User: How can a small helical binder cover a site that mixes greasy helix side chains with exposed backbone and charged strand residues? The target is the PH domain of human Pleckstrin homology-like domain family A member 2.

Target sequence: VLREGELEKRSDSLFQLWKKKRGVLTSDRLSLFPASPRARPKELRFHSILKVDCVERTGKYVYFTIVTTDHKEIDFRCAGESCWNAAIALALI

Starting minibinder, 64 residues: SEEKRRQAEAIAGQHASIMSELKRRFGERVERDGLTPELLQRFLRQAASVDRDFELQLEQVAAQ

Predicted structure:
Amino acid sequence: VLREGELEKRSDSLFQLWKKKRGVLTSDRLSLFPASPRARPKELRFHSILKVDCVERTGKYVYFTIVTTDHKEIDFRCAGESCWNAAIALALI
Amino acid sequence: SEEKRRQAEAIAGQHASIMSELKRRFGERVERDGLTPELLQRFLRQAASVDRDFELQLEQVAAQ
Repeated sequence: VLREGELEKRSDSLFQLWKKKRGVLTSDRLSLFPASPRARPKELRFHSILKVDCVERTGKYVYFTIVTTDHKEIDFRCAGESCWNAAIALALI
Repeated sequence: SEEKRRQAEAIAGQHASIMSELKRRFGERVERDGLTPELLQRFLRQAASVDRDFELQLEQVAAQ
């Protein structure tokens, strides 16, 4: 485990809400565990990730997008000091 | 201003540290697996993302 902690993923639902996830970064994937036991965990294997783009910073959040090899965009945000976007970028090398 | 300059210097130091680590990992992958076009492109994409975050941080300082 290279890193674990909290970040938020934009929901795929019609309302596009930000959902808290417990992230676990390993050598080959990012795993996202929902706060709700009713929601299913999600895995993003690095071979399916094209890039991580930093999109915006505010005083509270850094917003970044993971772009998959089939060109889907998955939006995230995290506390600026958590450095999730940099950690993922480093792991993809 | 002095505060803005100090903040920018700290941001630049952090960026240099992250970029140095990215280059070191890239070099380790090249030594282990050889250089391929795929590995080079992956490095360049992630380096660009790290540069973009650095630009955003400097923009925040300038806007203060």

Model: It has to bury nonpolar surface while giving new partners to the polar groups it shields from water. Every structure and outcome here is computed, so each is a plausible estimate and none is a measurement. Each mutant is built on, and compared with, the best design so far, called the parent sequence.

User: What does p.Ile18Phe/p.Arg45Tyr do?

Model: This mutant is expected to be a much stronger binder and becomes the parent sequence. In the binder's first helix, Phe18 keeps isoleucine's contact with target Ala86 and also reaches Leu90. In the second helix, Tyr45 lies against target Leu50 and Lys51 as arginine does, without its hydrogen bond to the Leu50 backbone. Binder Arg42 gains hydrogen bonds to the backbone of target Phe46 and Ile49. Better nonpolar coverage and less positive charge beside Lys51 may both contribute.

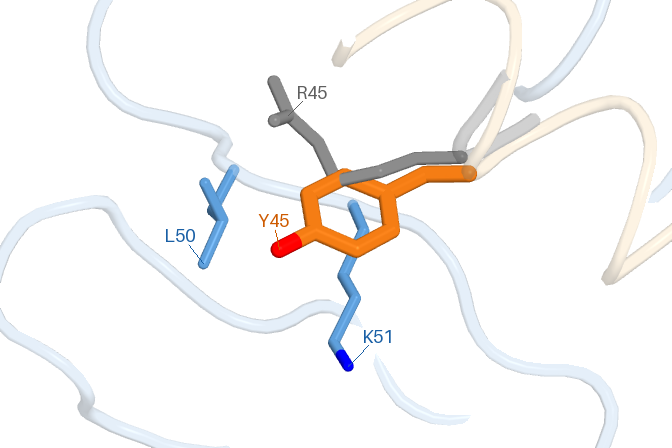
The edit p.Arg45Tyr beside target Leu50 and Lys51, with the old side chain gray, the new one orange and target residues blue. Throughout, dashed lines are the polar contacts of just the one model drawn; the text counts only contacts that most of the models share.

User: And p.Gly13Ala?

Model: The calculation disfavors it. Neither glycine nor alanine at this first-helix position has a steady contact with the target, so the contacts do not explain the result.

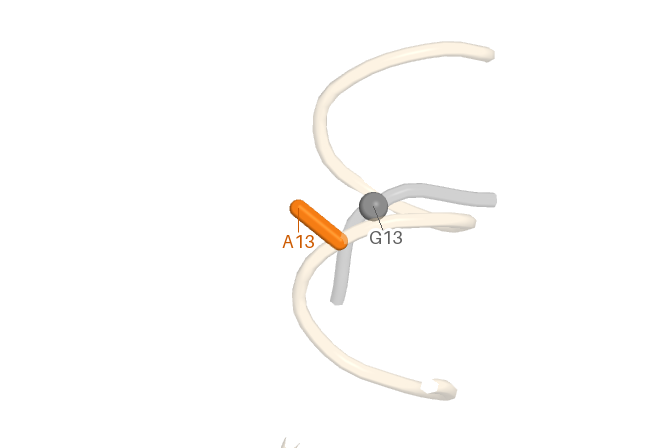
The edit p.Gly13Ala, with no target residue near enough to draw.

User: How does p.Leu22Tyr fare?

Model: It is predicted to destabilize the complex greatly. Leu22, in the first helix, rests against target Leu90 and Ile93, whereas tyrosine keeps only Leu90. Binder Gln46 trades target Leu92 and Ile93 for Val52, and binder Tyr45 loses target Leu50. The bulky, hydroxyl-bearing ring probably fits this nonpolar patch poorly and disturbs the neighboring helix.

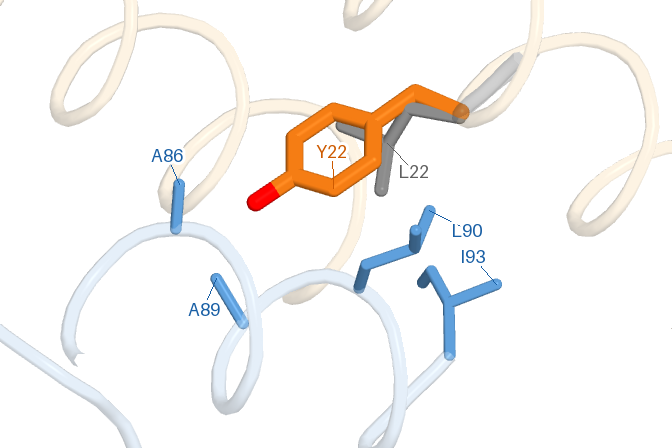
The edit p.Leu22Tyr among target Ala86, Ala89, Leu90 and Ile93.

User: What about p.Phe54Tyr?

Model: This edit is predicted to be harmful. Neither ring at this second-helix position steadily touches the target. Binder Arg42 stops resting against target Leu92, but how the added hydroxyl would cause that is unclear.

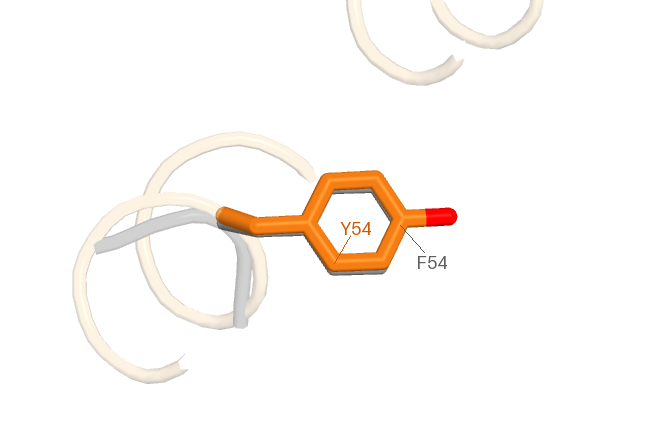
The edit p.Phe54Tyr, with no target residue within drawing range.

User: What happens with p.Leu22Gly/p.Phe26Val?

Model: The mutant is expected to be a far weaker binder, and it cannot be placed reliably on the target. In the parent sequence, Leu22 covers target Leu90 and Ile93, while Phe26, a turn along the helix, grazes Ile93. Shrinking both removes nonpolar bulk, and glycine may loosen the helix, though their shares cannot be separated.

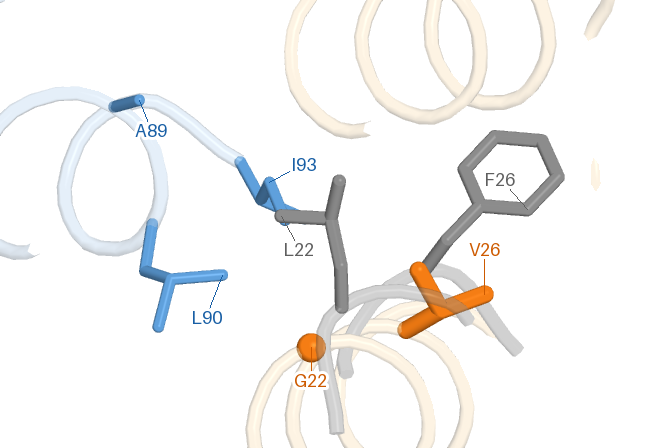
The edits p.Leu22Gly/p.Phe26Val near target Ala89, Leu90 and Ile93.

User: And p.Leu22Ile/p.Asp53Asn?

Model: The pair is strongly disfavored by the calculation. Binder Ile22 keeps target Leu90 but misses Ile93. In the second helix, Asp53 touches target Cys54, forms a salt bridge with Arg57 and hydrogen-bonds to Asn85; neutral asparagine retains only Asn85. Binder Arg42 also loses its bonds to target Phe46 and Ile49. New contacts from binder Phe18 to target Cys83 and binder Val50 to target Ala86 apparently do not compensate, and either edit could be responsible.

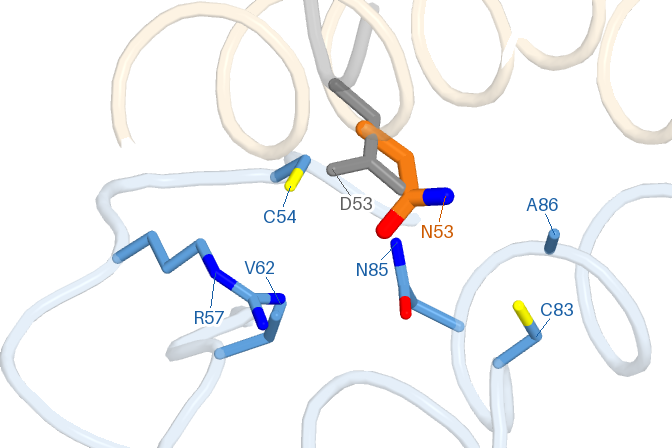
The edit p.Asp53Asn with target Cys54, Arg57, Val62, Cys83, Asn85 and Ala86.

User: What is the prediction for p.Lys23Glu/p.Gln46Asn?

Model: It is predicted to be very harmful. Position 23, in the first helix, has no steady target contact with either charge. Binder Gln46 bonds to the backbone of target Val52 and lies against Ala89, Leu92 and Ile93. Asparagine keeps the bond and Ala89, but exchanges Leu92 and Ile93 for Lys51. Its shorter reach may matter, although the charge reversal could also affect the binder itself.

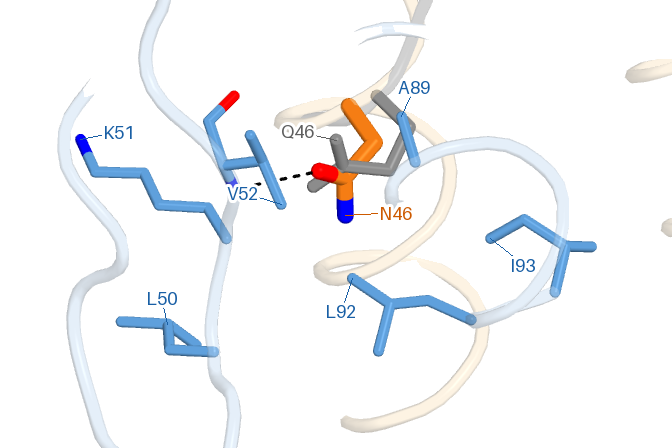
The edit p.Gln46Asn with target Leu50, Lys51, Val52, Ala89, Leu92 and Ile93.

User: How about p.Arg25Ile/p.Tyr45Glu?

Model: A much weaker binder is expected, with no dependable arrangement of the complex. In the parent sequence, first-helix Arg25 lies along target Leu90 and Ile93, and Tyr45 meets target Leu50 and Lys51. Short, branched isoleucine may not replace arginine's long chain, but glutamate's part remains unresolved.

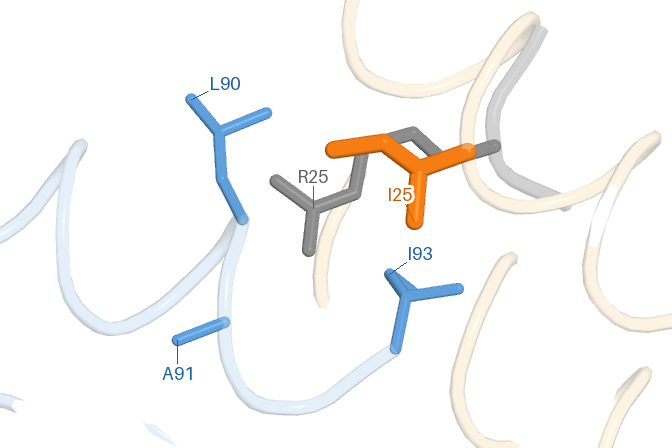
The edit p.Arg25Ile near target Leu90, Ala91 and Ile93.

User: What does p.Arg52Tyr change?

Model: It is predicted to be harmless but no real help, so the parent sequence keeps Arg52. This second-helix arginine touches target Cys54, and tyrosine adds Val55. The position seems to accept either side chain, and an extra contact need not bring a benefit.

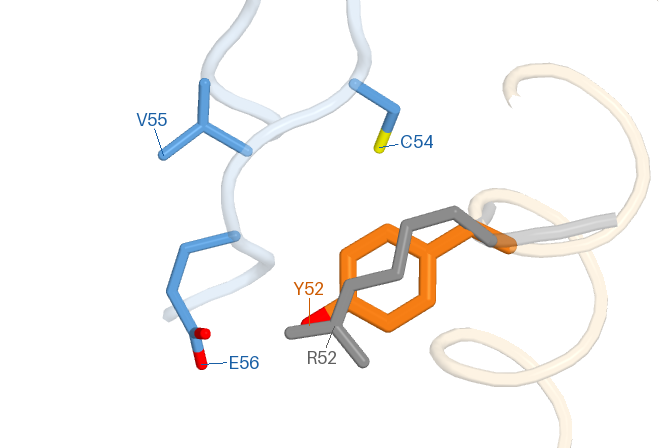
The edit p.Arg52Tyr beside target Cys54, Val55 and Glu56.

User: And p.Leu22Gly/p.Asp53Asn?

Model: Together they are predicted to destabilize the complex severely. Binder Gly22 only brushes target Leu90 and Ile93, while binder Asn53 leaves target Cys54, Arg57 and Asn85 for Ala86. Binder Phe18 and Arg25 pick up target Ala87 and Ala91, respectively, and binder Arg42 loses contacts with target Phe46, Ile49 and Leu92. This suggests that the binder shifts when nonpolar bulk and the salt bridge go together.

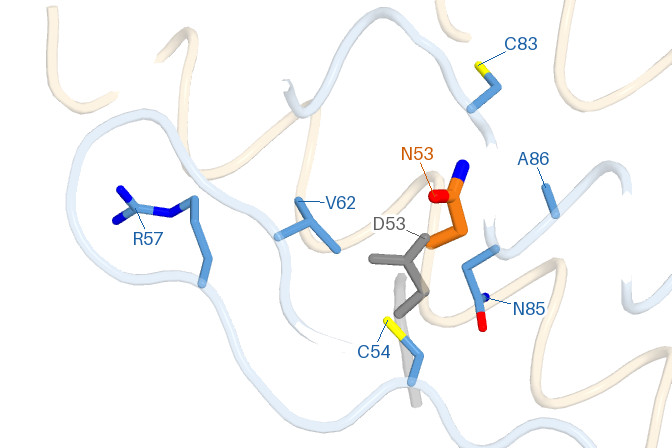
The edit p.Asp53Asn amid target Cys54, Arg57, Val62, Cys83, Asn85 and Ala86.

User: What about p.Tyr45Arg?

Model: The calculation strongly disfavors it. Arginine keeps tyrosine's contacts with target Leu50 and Lys51 and regains the Leu50 backbone bond, but binder Arg42 loses its bonds to target Phe46 and Ile49. This reversal isolates position 45 and shows that it matters on its own. A positive charge near both target Lys51 and binder Arg42 plausibly causes repulsion.

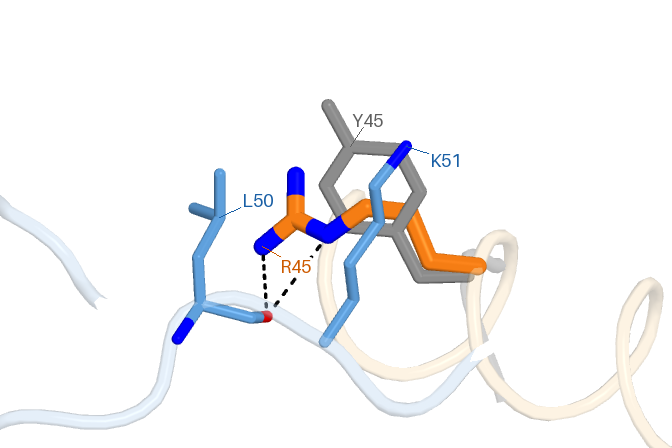
The edit p.Tyr45Arg beside target Leu50 and Lys51.

User: How does p.Ile11Ala/p.Tyr45Asp compare?

Model: It is predicted to stabilize the complex, and both edits enter the parent sequence. Position 11, in the first helix, has no steady target contact before or after. Binder Asp45 gives up target Leu50 but stays against Lys51, where negative charge may suit, though no salt bridge is predicted. Binder Phe18 gains target Cys83 and binder Gln46 settles against target Val52, while binder Arg42 loses its bond to target Phe46. Neither edit can take sole credit, and the earlier mutant containing Glu45 cautions against assuming that any acid will do.

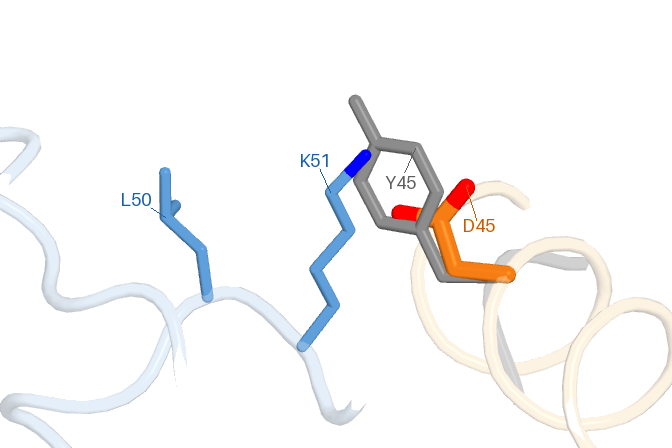
The edit p.Tyr45Asp beside target Leu50 and Lys51.

User: What follows from p.Leu56Gln?

Model: This mutant is expected to be a much weaker binder. Second-helix Leu56 lies against target Glu56 and Arg57, and glutamine keeps only Arg57. Binder Arg52 leaves target Cys54 for a salt bridge with target Asp53, binder Gln60 gains target Thr58, and binder Gln46 loses target Ile93. Charged residues have nonpolar stems, which leucine probably covers better than an amide can.

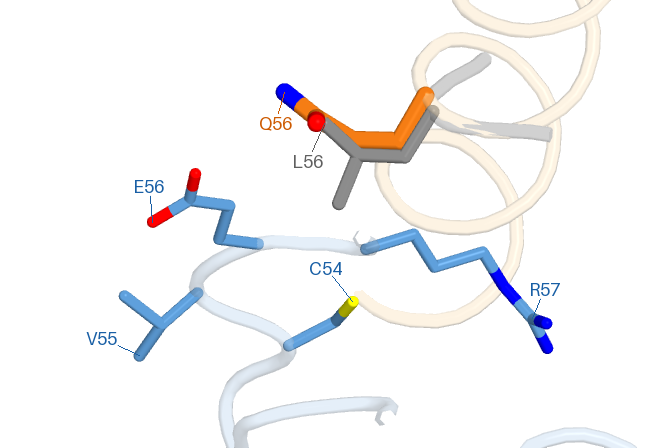
The edit p.Leu56Gln along target Cys54, Val55, Glu56 and Arg57.

User: And p.Ser17Pro/p.Arg52Gln?

Model: The combination is predicted to be very harmful, leaving no trustworthy placement on the target. In the parent sequence, Ser17 has no steady target contact and Arg52 touches target Cys54. Proline lacks the backbone hydrogen that a helix needs and may disrupt the first helix. Since position 52 tolerates tyrosine, proline is the likelier cause, but it is not isolated.

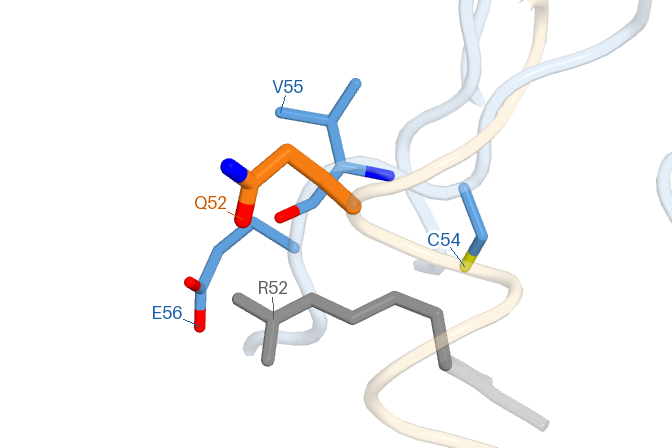
The edit p.Arg52Gln, laid onto the pose of the parent sequence, near target Cys54, Val55 and Glu56.

User: What does p.Arg29Tyr do?

Model: A large destabilization of the complex is predicted. First-helix Arg29 hydrogen-bonds to the backbone of target Ile93, whereas tyrosine merely leans on that residue, as binder Phe43 now does. Binder Arg42 loses its bond to target Ile49, and binder Gln46 loses target Lys51 and its bond to Val52. Added nonpolar contact seems a poor substitute for these backbone bonds.

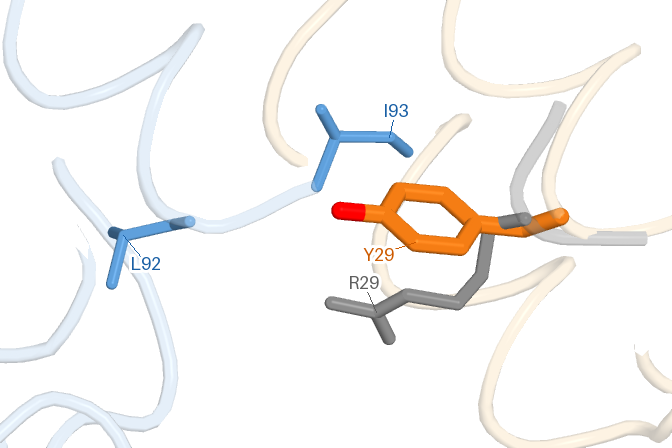
The edit p.Arg29Tyr near target Leu92 and Ile93.

User: How about p.Phe18Ile/p.Leu22Phe?

Model: It is disfavored by the calculation. Binder Phe18 spans target Cys83, Ala86 and Leu90, while isoleucine only skims Ala86. Binder Phe22 keeps leucine's contacts with target Leu90 and Ile93 and adds Ala89. The loss at position 18 may outweigh that gain, or the ring at 22 may itself crowd the interface.

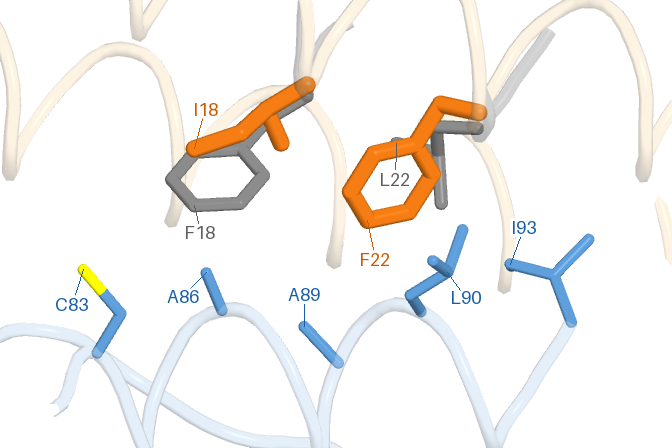
The edits p.Phe18Ile/p.Leu22Phe with target Cys83, Ala86, Ala89, Leu90 and Ile93.

User: And p.Val50Leu?

Model: This edit is predicted to be helpful and joins the parent sequence. Second-helix Val50 makes no steady target contact, but leucine reaches target Ala86, and binder Arg42 regains its bond to target Phe46. The longer side chain probably fills space above the small alanine, and leucine also generally suits helices better than valine.

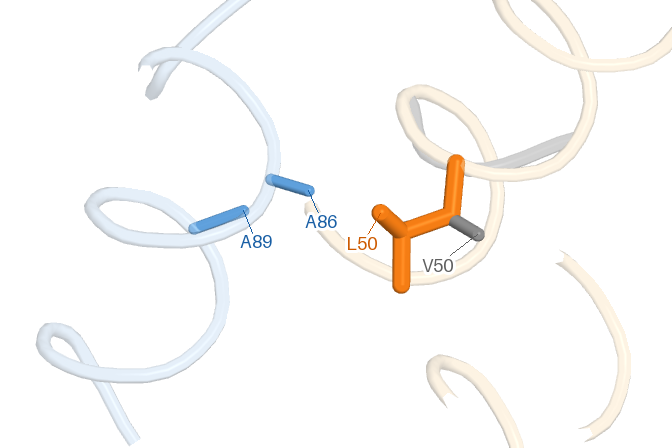
The edit p.Val50Leu near target Ala86 and Ala89.

User: What happens with p.Asp53Gln?

Model: The mutant is expected to be a weaker binder. Glutamine preserves aspartate's contact with target Cys54 and hydrogen bond to Asn85, but not the salt bridge with Arg57. Binder Arg42 also loses target Phe46, and binder Gln46 loses target Leu92. As a lone edit, it points to the value of the negative charge, though the extra length may also count.

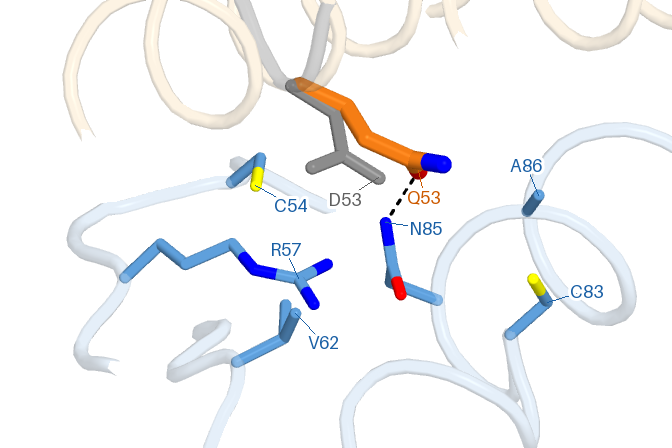
The edit p.Asp53Gln with target Cys54, Arg57, Val62, Cys83, Asn85 and Ala86.

User: What about p.Glu21Lys/p.Asp53Ile?

Model: The calculation heavily disfavors it and yields no reliable binding geometry. In the parent sequence, first-helix Glu21 touches target Leu90, and Asp53 engages target Cys54, Arg57 and Asn85. Isoleucine's side chain can form neither the salt bridge nor the hydrogen bond, which is a likely cost, but the charge reversal at 21 could contribute.

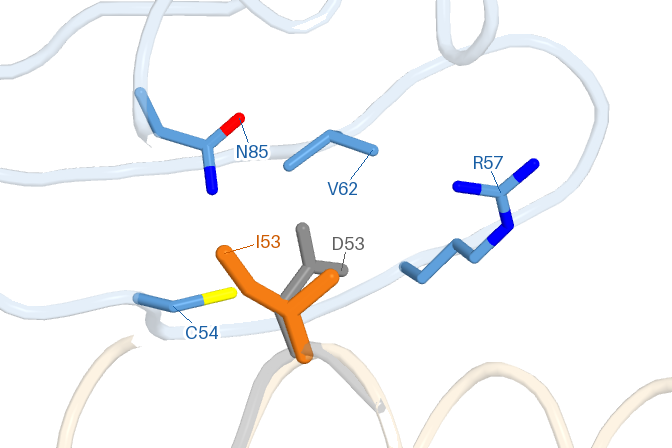
The edit p.Asp53Ile with target Cys54, Arg57, Val62 and Asn85.

User: Which design ranks highest overall?

Model: The one carrying p.Ile11Ala/p.Ile18Phe/p.Arg45Asp/p.Val50Leu relative to the start. It is expected to be a far stronger binder than the starting design, and its interface is predicted with confidence.

Its sequence: SEEKRRQAEAAAGQHASFMSELKRRFGERVERDGLTPELLQRFLDQAASLDRDFELQLEQVAAQ

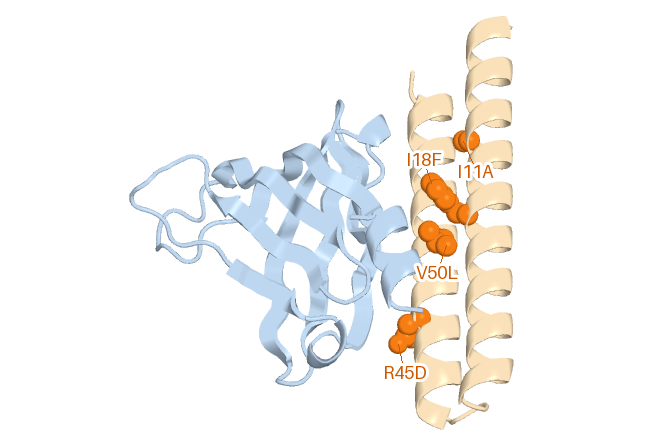
The whole final complex, with the target pale blue, the binder pale orange and side chains that differ from the start as orange spheres.

User: So what does this target want from a binder?

Model: The predictions favor well-fitted nonpolar cover for the target's stretch from Cys83 to Ile93: on the binder, an aromatic Phe18, leucines at 22 and 50, and the long chains of Glu21 and Arg25. They also favor hydrogen bonds to the target's backbone, from binder Arg29 to target Leu92 and Ile93, binder Arg42 to target Phe46, Ile49 and Leu92, and binder Gln46 and Ser49 to target Val52. The case for Arg42 and Ser49 rests on contacts alone. Around target Arg57, they favor a short, acidic Asp53 and a nonpolar Leu56 on the binder. Facing target Lys51, the preferred designs carry aspartate or tyrosine at 45, while binder position 52 accepts arginine or tyrosine.

The predictions argue against giving the binder arginine at 45, tyrosine at 22 or 29, or glutamine at 53 or 56. Less directly, paired edits warn against glycine at 22, a shorter side chain at 46 and proline within a helix. Even positions without steady target contact call for care, since the calculation prefers binder Gly13 to alanine and Phe54 to tyrosine.